User: The target is a flavin reductase family protein from Actinomadura fibrosa.

Target sequence: MTAAAFPRVTGAELRRVAAAFATGVCVVTAQDAALGPHGMTVNAFTTLSLDPPTVLLCLNRASTTRGVLAGAPYFAVNVLRAGQAPLARRFATRSNGKFDGIGWHRTARDVPVLDGALALLECEPAESFDVHTHSVLVGNVLSAAVDEGSPLLFHRGRMIGEAGAAR

Starting minibinder: MSIEELIVSVLKLYERIKNNEDADEEIKDEYEEAMFQLAYKLAEEMDMDYAKKFLKEKIFEYNLTEEELKDLIEKIEDYYEFLMNFYR

The predicted pose of the binder on its target:
């Protein structure tokens, strides 16, 4: 007996399914030699291993952020908290001056980091490889900090988490 | 909301900011959220060209300069490209 042929899933169908999967929201940041402090909002982030501590990001192969993170000696993952949707939107654009007028500072490794995030990872780039339209960038975690509070979430195009809700 | 309704919502918020009517952080945040939601809708329907045409038709109604129109389109395109790459 032969199995009936099944139609393949389209990118649009996968996008609809992926939209149902709620994620946290991060801003990845690094110092770029040409651009200065650089940051971009992502949700394609996960822990990979606890021993040794490693994470991964998925970034479009053609993005400026992919190039900056791969070339920098260090980068940070700023896990956003409830009430930081405006910050997430700010770093979802390619506008100049994204670091102007917001709270940020540099770590001892000279990595730009955003003030007030829920959690912070400082990483060094490790392995990377391309899969179709995207690159997977593995990061070795050099330091980690977490505060109390509620996360900023992303679900079906909405950033969820009001500043007052966390109390 | 339709694409047209989202565009009108964006333009009304832009008009409030442009006219400096108590344009504080709250109104600016609403504007950015409205732009983001418009871009999300466009990413779902892949109708960016239609959105540009509709915006151009609104120039006189909202008293937009050519530079202002260009800036609005560039902001929508930034969010659109982010969302197309973010949710594949």
């Amino acid at each position: 007996m032969t199995a009936a042929a099944f139609p393949r899933v389209t990118g649009a169908e996968l996008r609809r399914v992926a939209a149902a999967f709620a994620t946290g929201v991060c801003v990845v940041t690094a110092q770029d030699a040409a651009l200065g402090p650089h940051g971009m909002t992502v949700n394609a982030f996960t822990t990979l291993s606890l021993d040794p501590p490693t994470v991964l990001l998925c970034l479009n192969r053609a993005s400026t952020t992919r190039g900056v993170l791969a070339g920098a000696p260090y980068f940070a993952v700023n896990v956003l908290r409830a009430g930081q949707a405006p910050l997430a939107r700010r770093f979802a654009t390619r506008s100049n001056g994204k670091f102007d007028g917001i709270g940020w500072h540099r770590t001892a490794r000279d990595v730009p980091v955003l003030d007030g995030a829920l959690a912070l990872l400082e990483c060094e780039p490790a392995e990377s490889f391309d899969v179709h339209t995207h690159s997977v960038l593995v990061g070795n975690v050099l330091s980690a900090a977490v505060d109390e509070g509620s996360p900023l979430l992303f679900h079906r195009g909405r950033m969820i988490g009001e500043a007052g809700a966390a109390r | 909301m339709s694409i047209e309704e989202l565009i009108v919502s964006v333009l009304k918020l832009y008009e409030r900011i442009k006219n400096n009517e108590d344009a504080d952080e709250e109104i600016k945040d609403e504007y950015e959220e409205a732009m983001f939601q418009l871009a999300y809708k466009l990413a779902e329907e892949m109708d960016m060209d239609y959105a540009k045409k509709f915006l151009k038709e609104k120039i006189f109604e909202y008293n937009l300069t050519e530079e202002e129109l260009k800036d609005l389109i560039e902001k929508i395109e930034d969010y659109y490209e982010f969302l197309m790459n973010f949710y594949r």

Reply: All structures and binding changes here are a model's predictions, not laboratory measurements.

User: What happens when the binder's Asp78 is swapped to Tyr?

Reply: Predicted binding is sharply reduced. In the starting baseline, Asp78 on helix 4 rests against the target's Thr93 and forms a salt bridge with its Arg94. The candidate cannot be placed reliably, so it is only an inference that the bulky ring fits poorly beside this target loop.

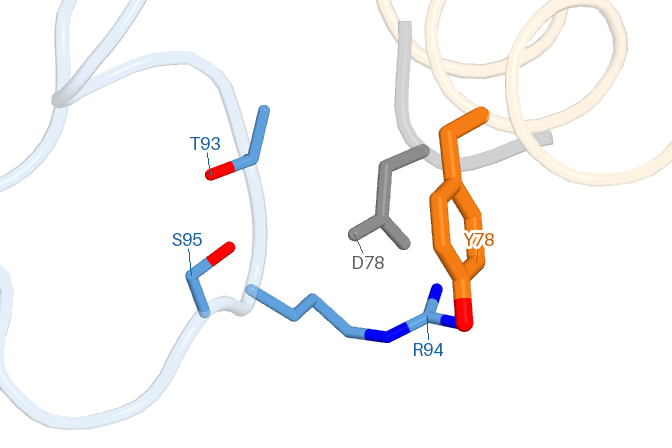
Asp78 to Tyr, with the old side chain in gray, the new in orange, and target Thr93, Arg94 and Ser95 in blue. Throughout, dashed lines are the polar contacts of just the one model drawn; the description keeps to bonds found in a majority of the models.

User: What about Phe36 to His, on the binder's helix 2?

Reply: This candidate underperforms in silico. Phe36 lies against the target's Arg89, Phe154 and Met159. Histidine yields no dependable arrangement of the complex, but its smaller, more polar ring probably suits that largely greasy patch less well.

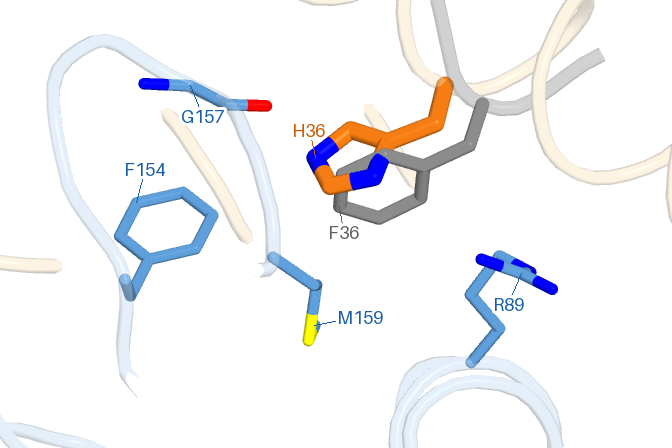
Phe36 to His, with target Arg89, Phe154 and Met159.

User: And Phe36 to Ile?

Reply: The modelled interaction gets much weaker. Again the binder's placement is uncertain. Isoleucine is hydrophobic but branched, which suggests that the patch around target Phe154 needs a broad, flat ring as well as a nonpolar surface.

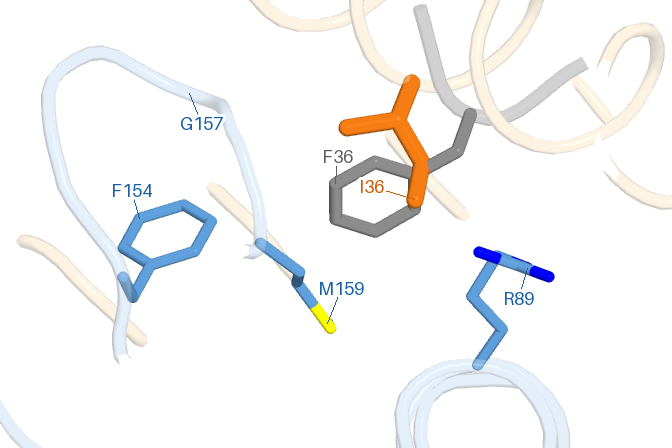
Phe36 to Ile, beside target Arg89, Phe154 and Met159.

User: How does Glu32 to Gln fare, on the same binder helix?

Reply: Predicted binding is essentially unchanged. Both side chains only graze the target's Arg89, so the negative charge seems to contribute little. The baseline keeps Glu32.

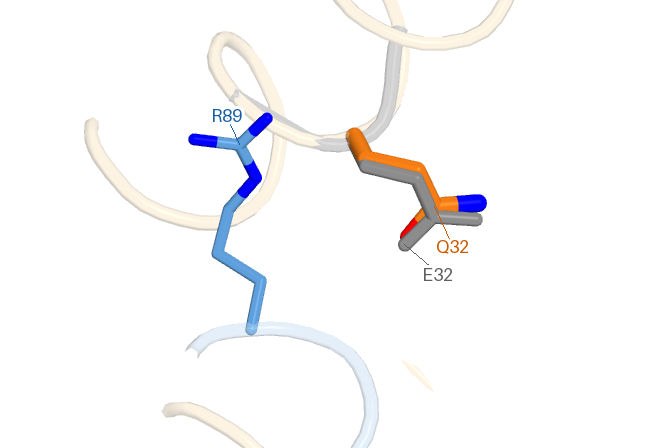
Glu32 to Gln, with target Arg89.

User: What does reversing a binder charge do, with Glu33 to Lys?

Reply: By the model, the candidate is about as likely to bind, and the baseline stays. The salt bridge to target Arg89 goes, but lysine lies along that arginine and target Glu162. Binder Gln37 loses its hydrogen bond to the target's Gly157 backbone, and binder Asp29 ends up near the like-charged Glu162. The new packing may offset these costs.

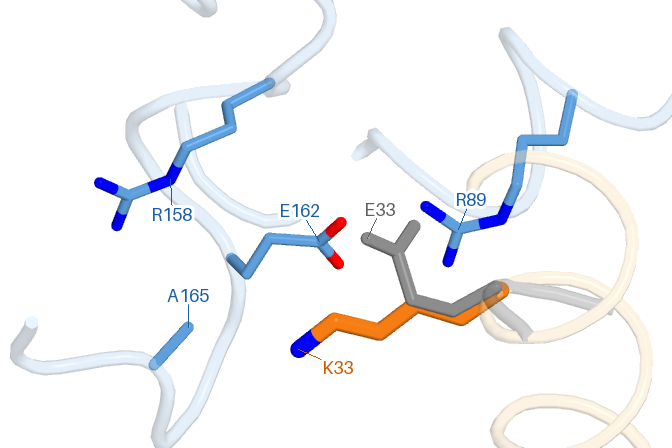
Glu33 to Lys, with target Arg89, Arg158 and Glu162.

User: And lengthening the binder's Asp29 to Glu?

Reply: The modelled interaction holds steady, so the swap is not kept. This helix 2 position still touches target Pro86, while a salt bridge to target Arg89 replaces a hydrogen bond from the binder's backbone. It looks like an even trade.

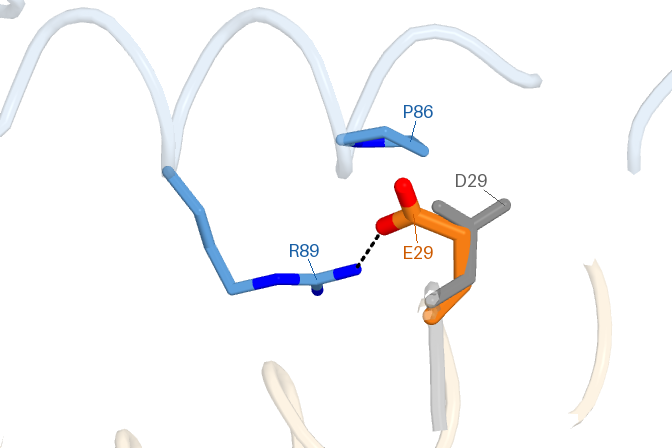
Asp29 to Glu, near target Pro86 and Arg89.

User: What comes of Phe82 to Trp, on the binder's helix 4?

Reply: It outperforms the baseline in silico and is carried forward. Phenylalanine touches the target's Met40, Thr41 and Ala92. Tryptophan keeps the latter two, reaches target Phe154 and hydrogen-bonds to the Thr41 backbone. Its larger ring and NH donor plausibly explain the gain, though neighbours adjust too: binder Lys75 meets target Thr93, and binder Phe86 shifts from target Val42 and Asn43 to Met40 and Ser63.

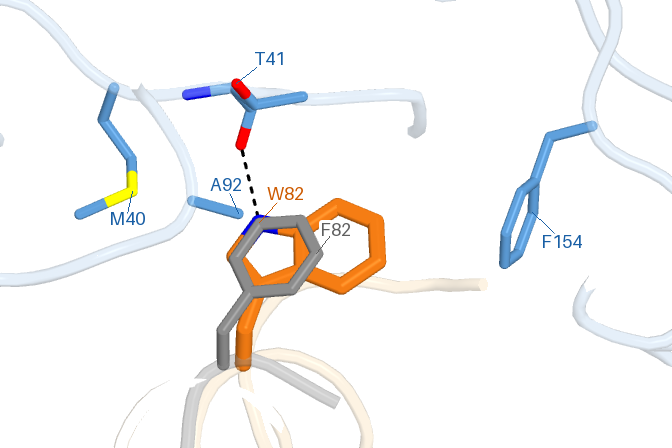
Phe82 to Trp, among target Met40, Thr41, Ala92 and Phe154.

User: What if that Trp82 goes to Val?

Reply: The candidate is predicted to bind more weakly, so Trp82 stays. Valine retains only target Ala92, and binder Asn85 loses its backbone hydrogen bond to target His134. A short side chain apparently cannot span this site, and valine's has no donor for the target's Thr41 backbone.

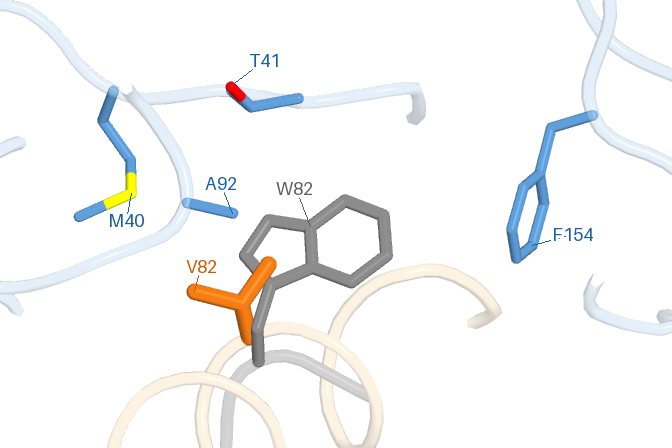
Trp82 to Val, with target Thr41, Ala92 and Phe154.

User: How about the binder's Tyr79 to Phe?

Reply: It performs on a par with the baseline in silico and is not adopted. Either ring on helix 4 sits against the target's Arg89 and Thr93, so the hydroxyl appears dispensable.

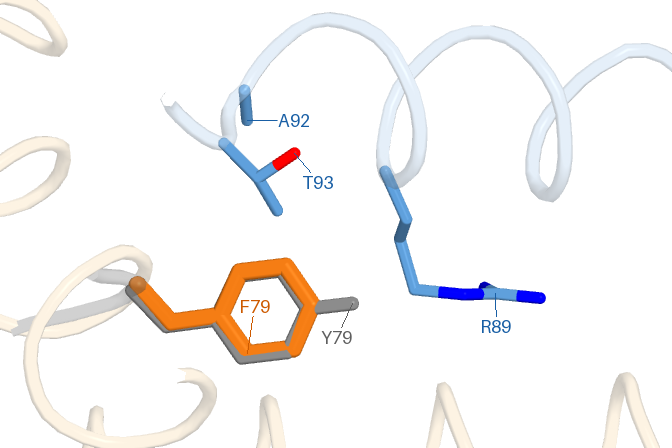
Tyr79 to Phe, beside target Arg89, Ala92 and Thr93.

User: What does Asp78 to Ser do in the binder?

Reply: Predicted binding stays about level, and Asp78 remains. Serine gives up the salt bridge to target Arg94 but preserves the hydrogen bond to that residue's backbone and the contact with target Thr93. The charge therefore looks optional, which points to bulk as tyrosine's problem here.

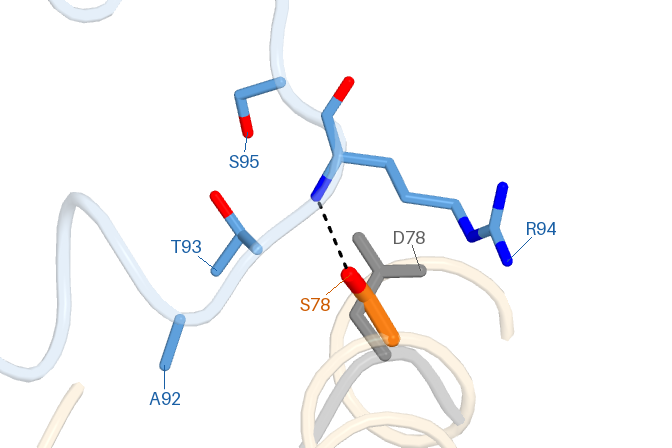
Asp78 to Ser, with target Thr93, Arg94 and Ser95.

User: And Tyr87 to Met, in the binder's tail?

Reply: The model makes this candidate less likely to bind. In the baseline, Tyr87 only brushes target Asn43, whereas methionine settles against the target's Val42, Asn43 and Phe154. Binder Trp82 meanwhile trades target Phe154 for Met159. It also loses Phe154 with Asp78 to Ser at no evident cost, so the contacts do not clearly explain the drop.

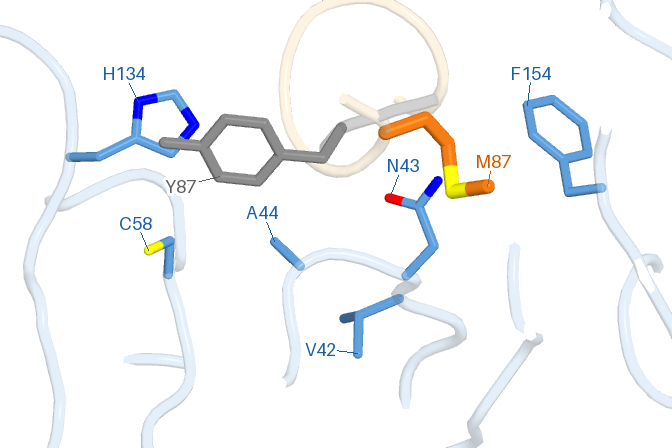
Tyr87 to Met, with target Val42, Asn43 and Phe154.

User: How does the binder's Phe36 to Trp turn out?

Reply: The modelled interaction is about as strong as before, so Phe36 stays. Tryptophan keeps the target's Arg89 and Phe154, adds Ala92 and Met159, and hydrogen-bonds to the Gly157 backbone, while binder Asp29 leaves target Pro86. A large aromatic ring seems sufficient, with no reward for the extra contacts.

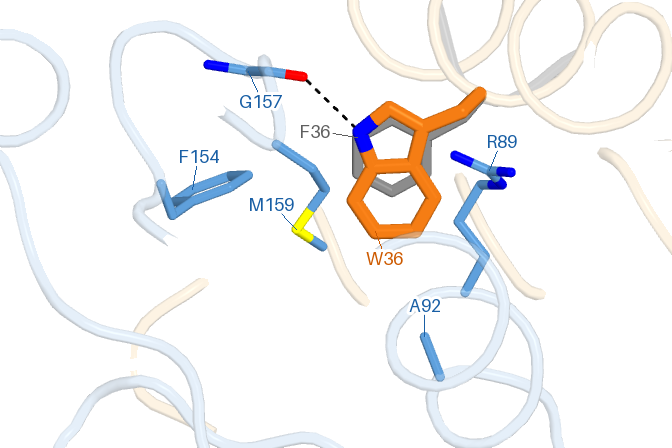
Phe36 to Trp, among target Arg89, Phe154, Gly157 and Met159.

User: What about the binder's Glu32 to Leu?

Reply: Predicted binding is reduced. Leucine, like glutamate, hardly reaches target Arg89, but binder Lys75, Asn85 and Phe86 lose their packing against target Thr93, Asn60 and Met40, respectively. Since glutamine is tolerated, the position may prefer a polar side chain, though its own contacts do not show why.

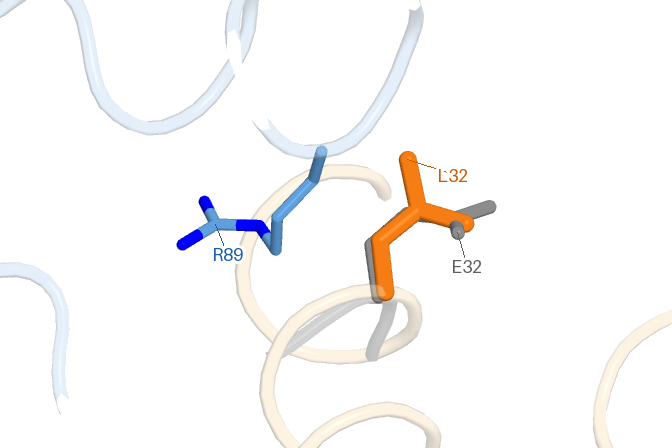
Glu32 to Leu, with target Arg89.

User: And Asn85 to Thr, on the binder's helix 4?

Reply: In silico it roughly matches the baseline, which stands. Threonine loses the hydrogen bond to target Asn60 but still touches it, and its backbone still bonds to target His134. Binder Asp29 gains a backbone hydrogen bond to target Arg89. The bond to Asn60 seems replaceable.

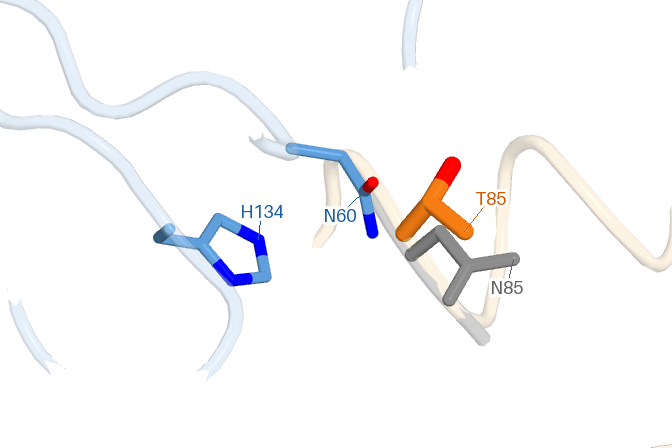
Asn85 to Thr, near target Asn60 and His134.

User: What happens with the binder's Tyr87 to Asn?

Reply: Predicted binding is improved, and this becomes the baseline. Tyrosine's glancing contact with target Asn43 gives way to an equally faint one with target Asn60, and binder Phe86 comes away from target Met40 and Ser63. These contacts do not account for the gain. A small polar residue may simply suit the tail better than tyrosine or methionine.

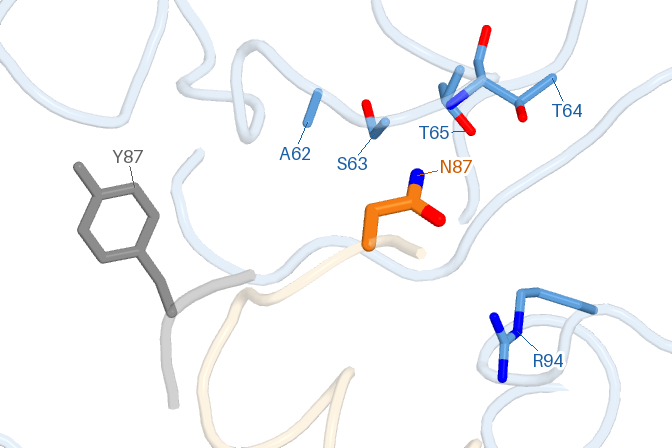
Tyr87 to Asn, with the old binder laid onto the new pose and target Ala62, Ser63, Thr64 and Thr65 drawn.

User: And its neighbour in the binder, Phe86 to Gln?

Reply: This candidate is predicted to bind more tightly, and the swap is kept. In the baseline, Phe86 at the end of helix 4 has no consistent partner. Glutamine rests on target Val42 and hydrogen-bonds to the backbone of target Asn43 and Ala44, while binder Arg88 gains contact with target Ala18 and Phe154. The amide probably satisfies loop backbone groups that a phenyl ring cannot.

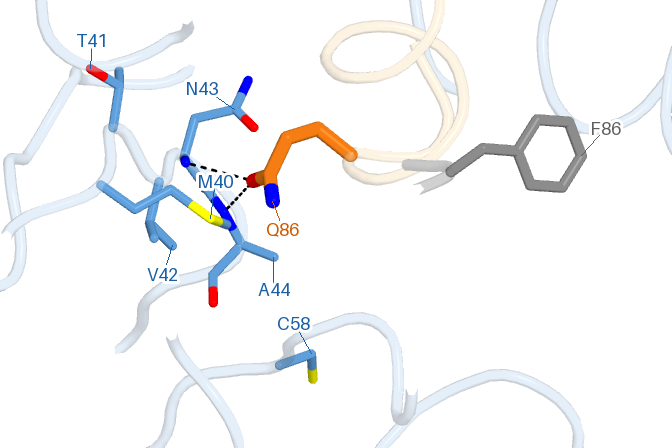
Phe86 to Gln, with the old binder overlaid on the new pose beside target Val42, Asn43 and Ala44.

User: What about Tyr40 to Trp, on the binder's helix 2?

Reply: The modelled interaction gets weaker. Tryptophan keeps tyrosine's contacts with target Arg156 and Gly157 and adds Ala19. However, binder Ala43 and Met84 lose their contacts with target Arg15, and binder Glu81 loses its salt bridge to target Arg94. The larger ring may nudge the binder out of position.

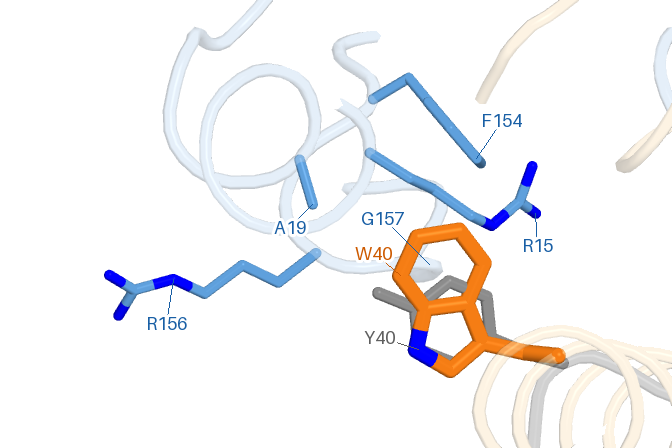
Tyr40 to Trp, with target Arg15, Ala19, Arg156 and Gly157.

User: Which design comes out best overall?

Reply: The one combining Phe82 to Trp, Tyr87 to Asn and Phe86 to Gln. It far outperforms the starting design in silico, and its interface is predicted with confidence.

Its sequence: MSIEELIVSVLKLYERIKNNEDADEEIKDEYEEAMFQLAYKLAEEMDMDYAKKFLKEKIFEYNLTEEELKDLIEKIEDYYEWLMNQNR

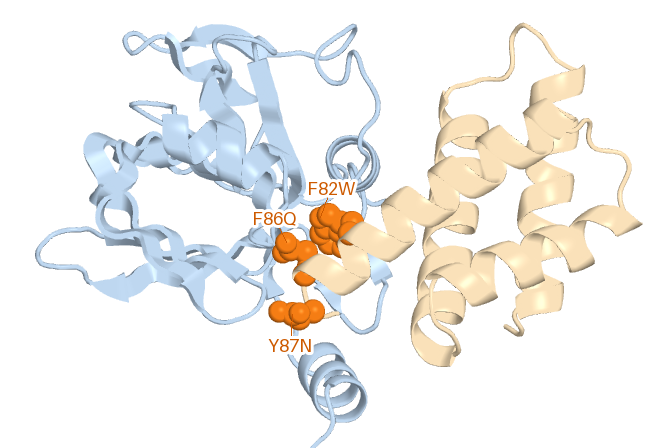
The final complex, with the target pale blue, the binder pale orange, and the changed binder side chains Trp82, Gln86 and Asn87 as orange spheres.

User: So what does this target want from a binder?

Reply: The predictions favor aromatic anchors on two helices, supported by hydrogen bonds to the target's backbone. Binder position 36 needs a large hydrophobic ring, Phe or Trp, against target Arg89, Phe154 and Met159. Position 82 does best with Trp, which spans target Ala92 and Phe154 and bonds to the Thr41 backbone. Near the binder's end, amides are favored: Asn at 87, and Gln at 86 facing the target's Asn43 and Ala44 backbone, although Gln86 is seen only alongside Asn87.

The model is more relaxed about the binder's individual salt bridges at 33 and 78, and about conservative swaps at 29, 79 and 85. It disfavors His or Ile at 36, Val at 82, Tyr at 78, Trp at 40, Leu at 32 and Met at 87. Extra contacts alone are a poor guide, since a side chain can touch more of this target while predicted binding stays level or falls.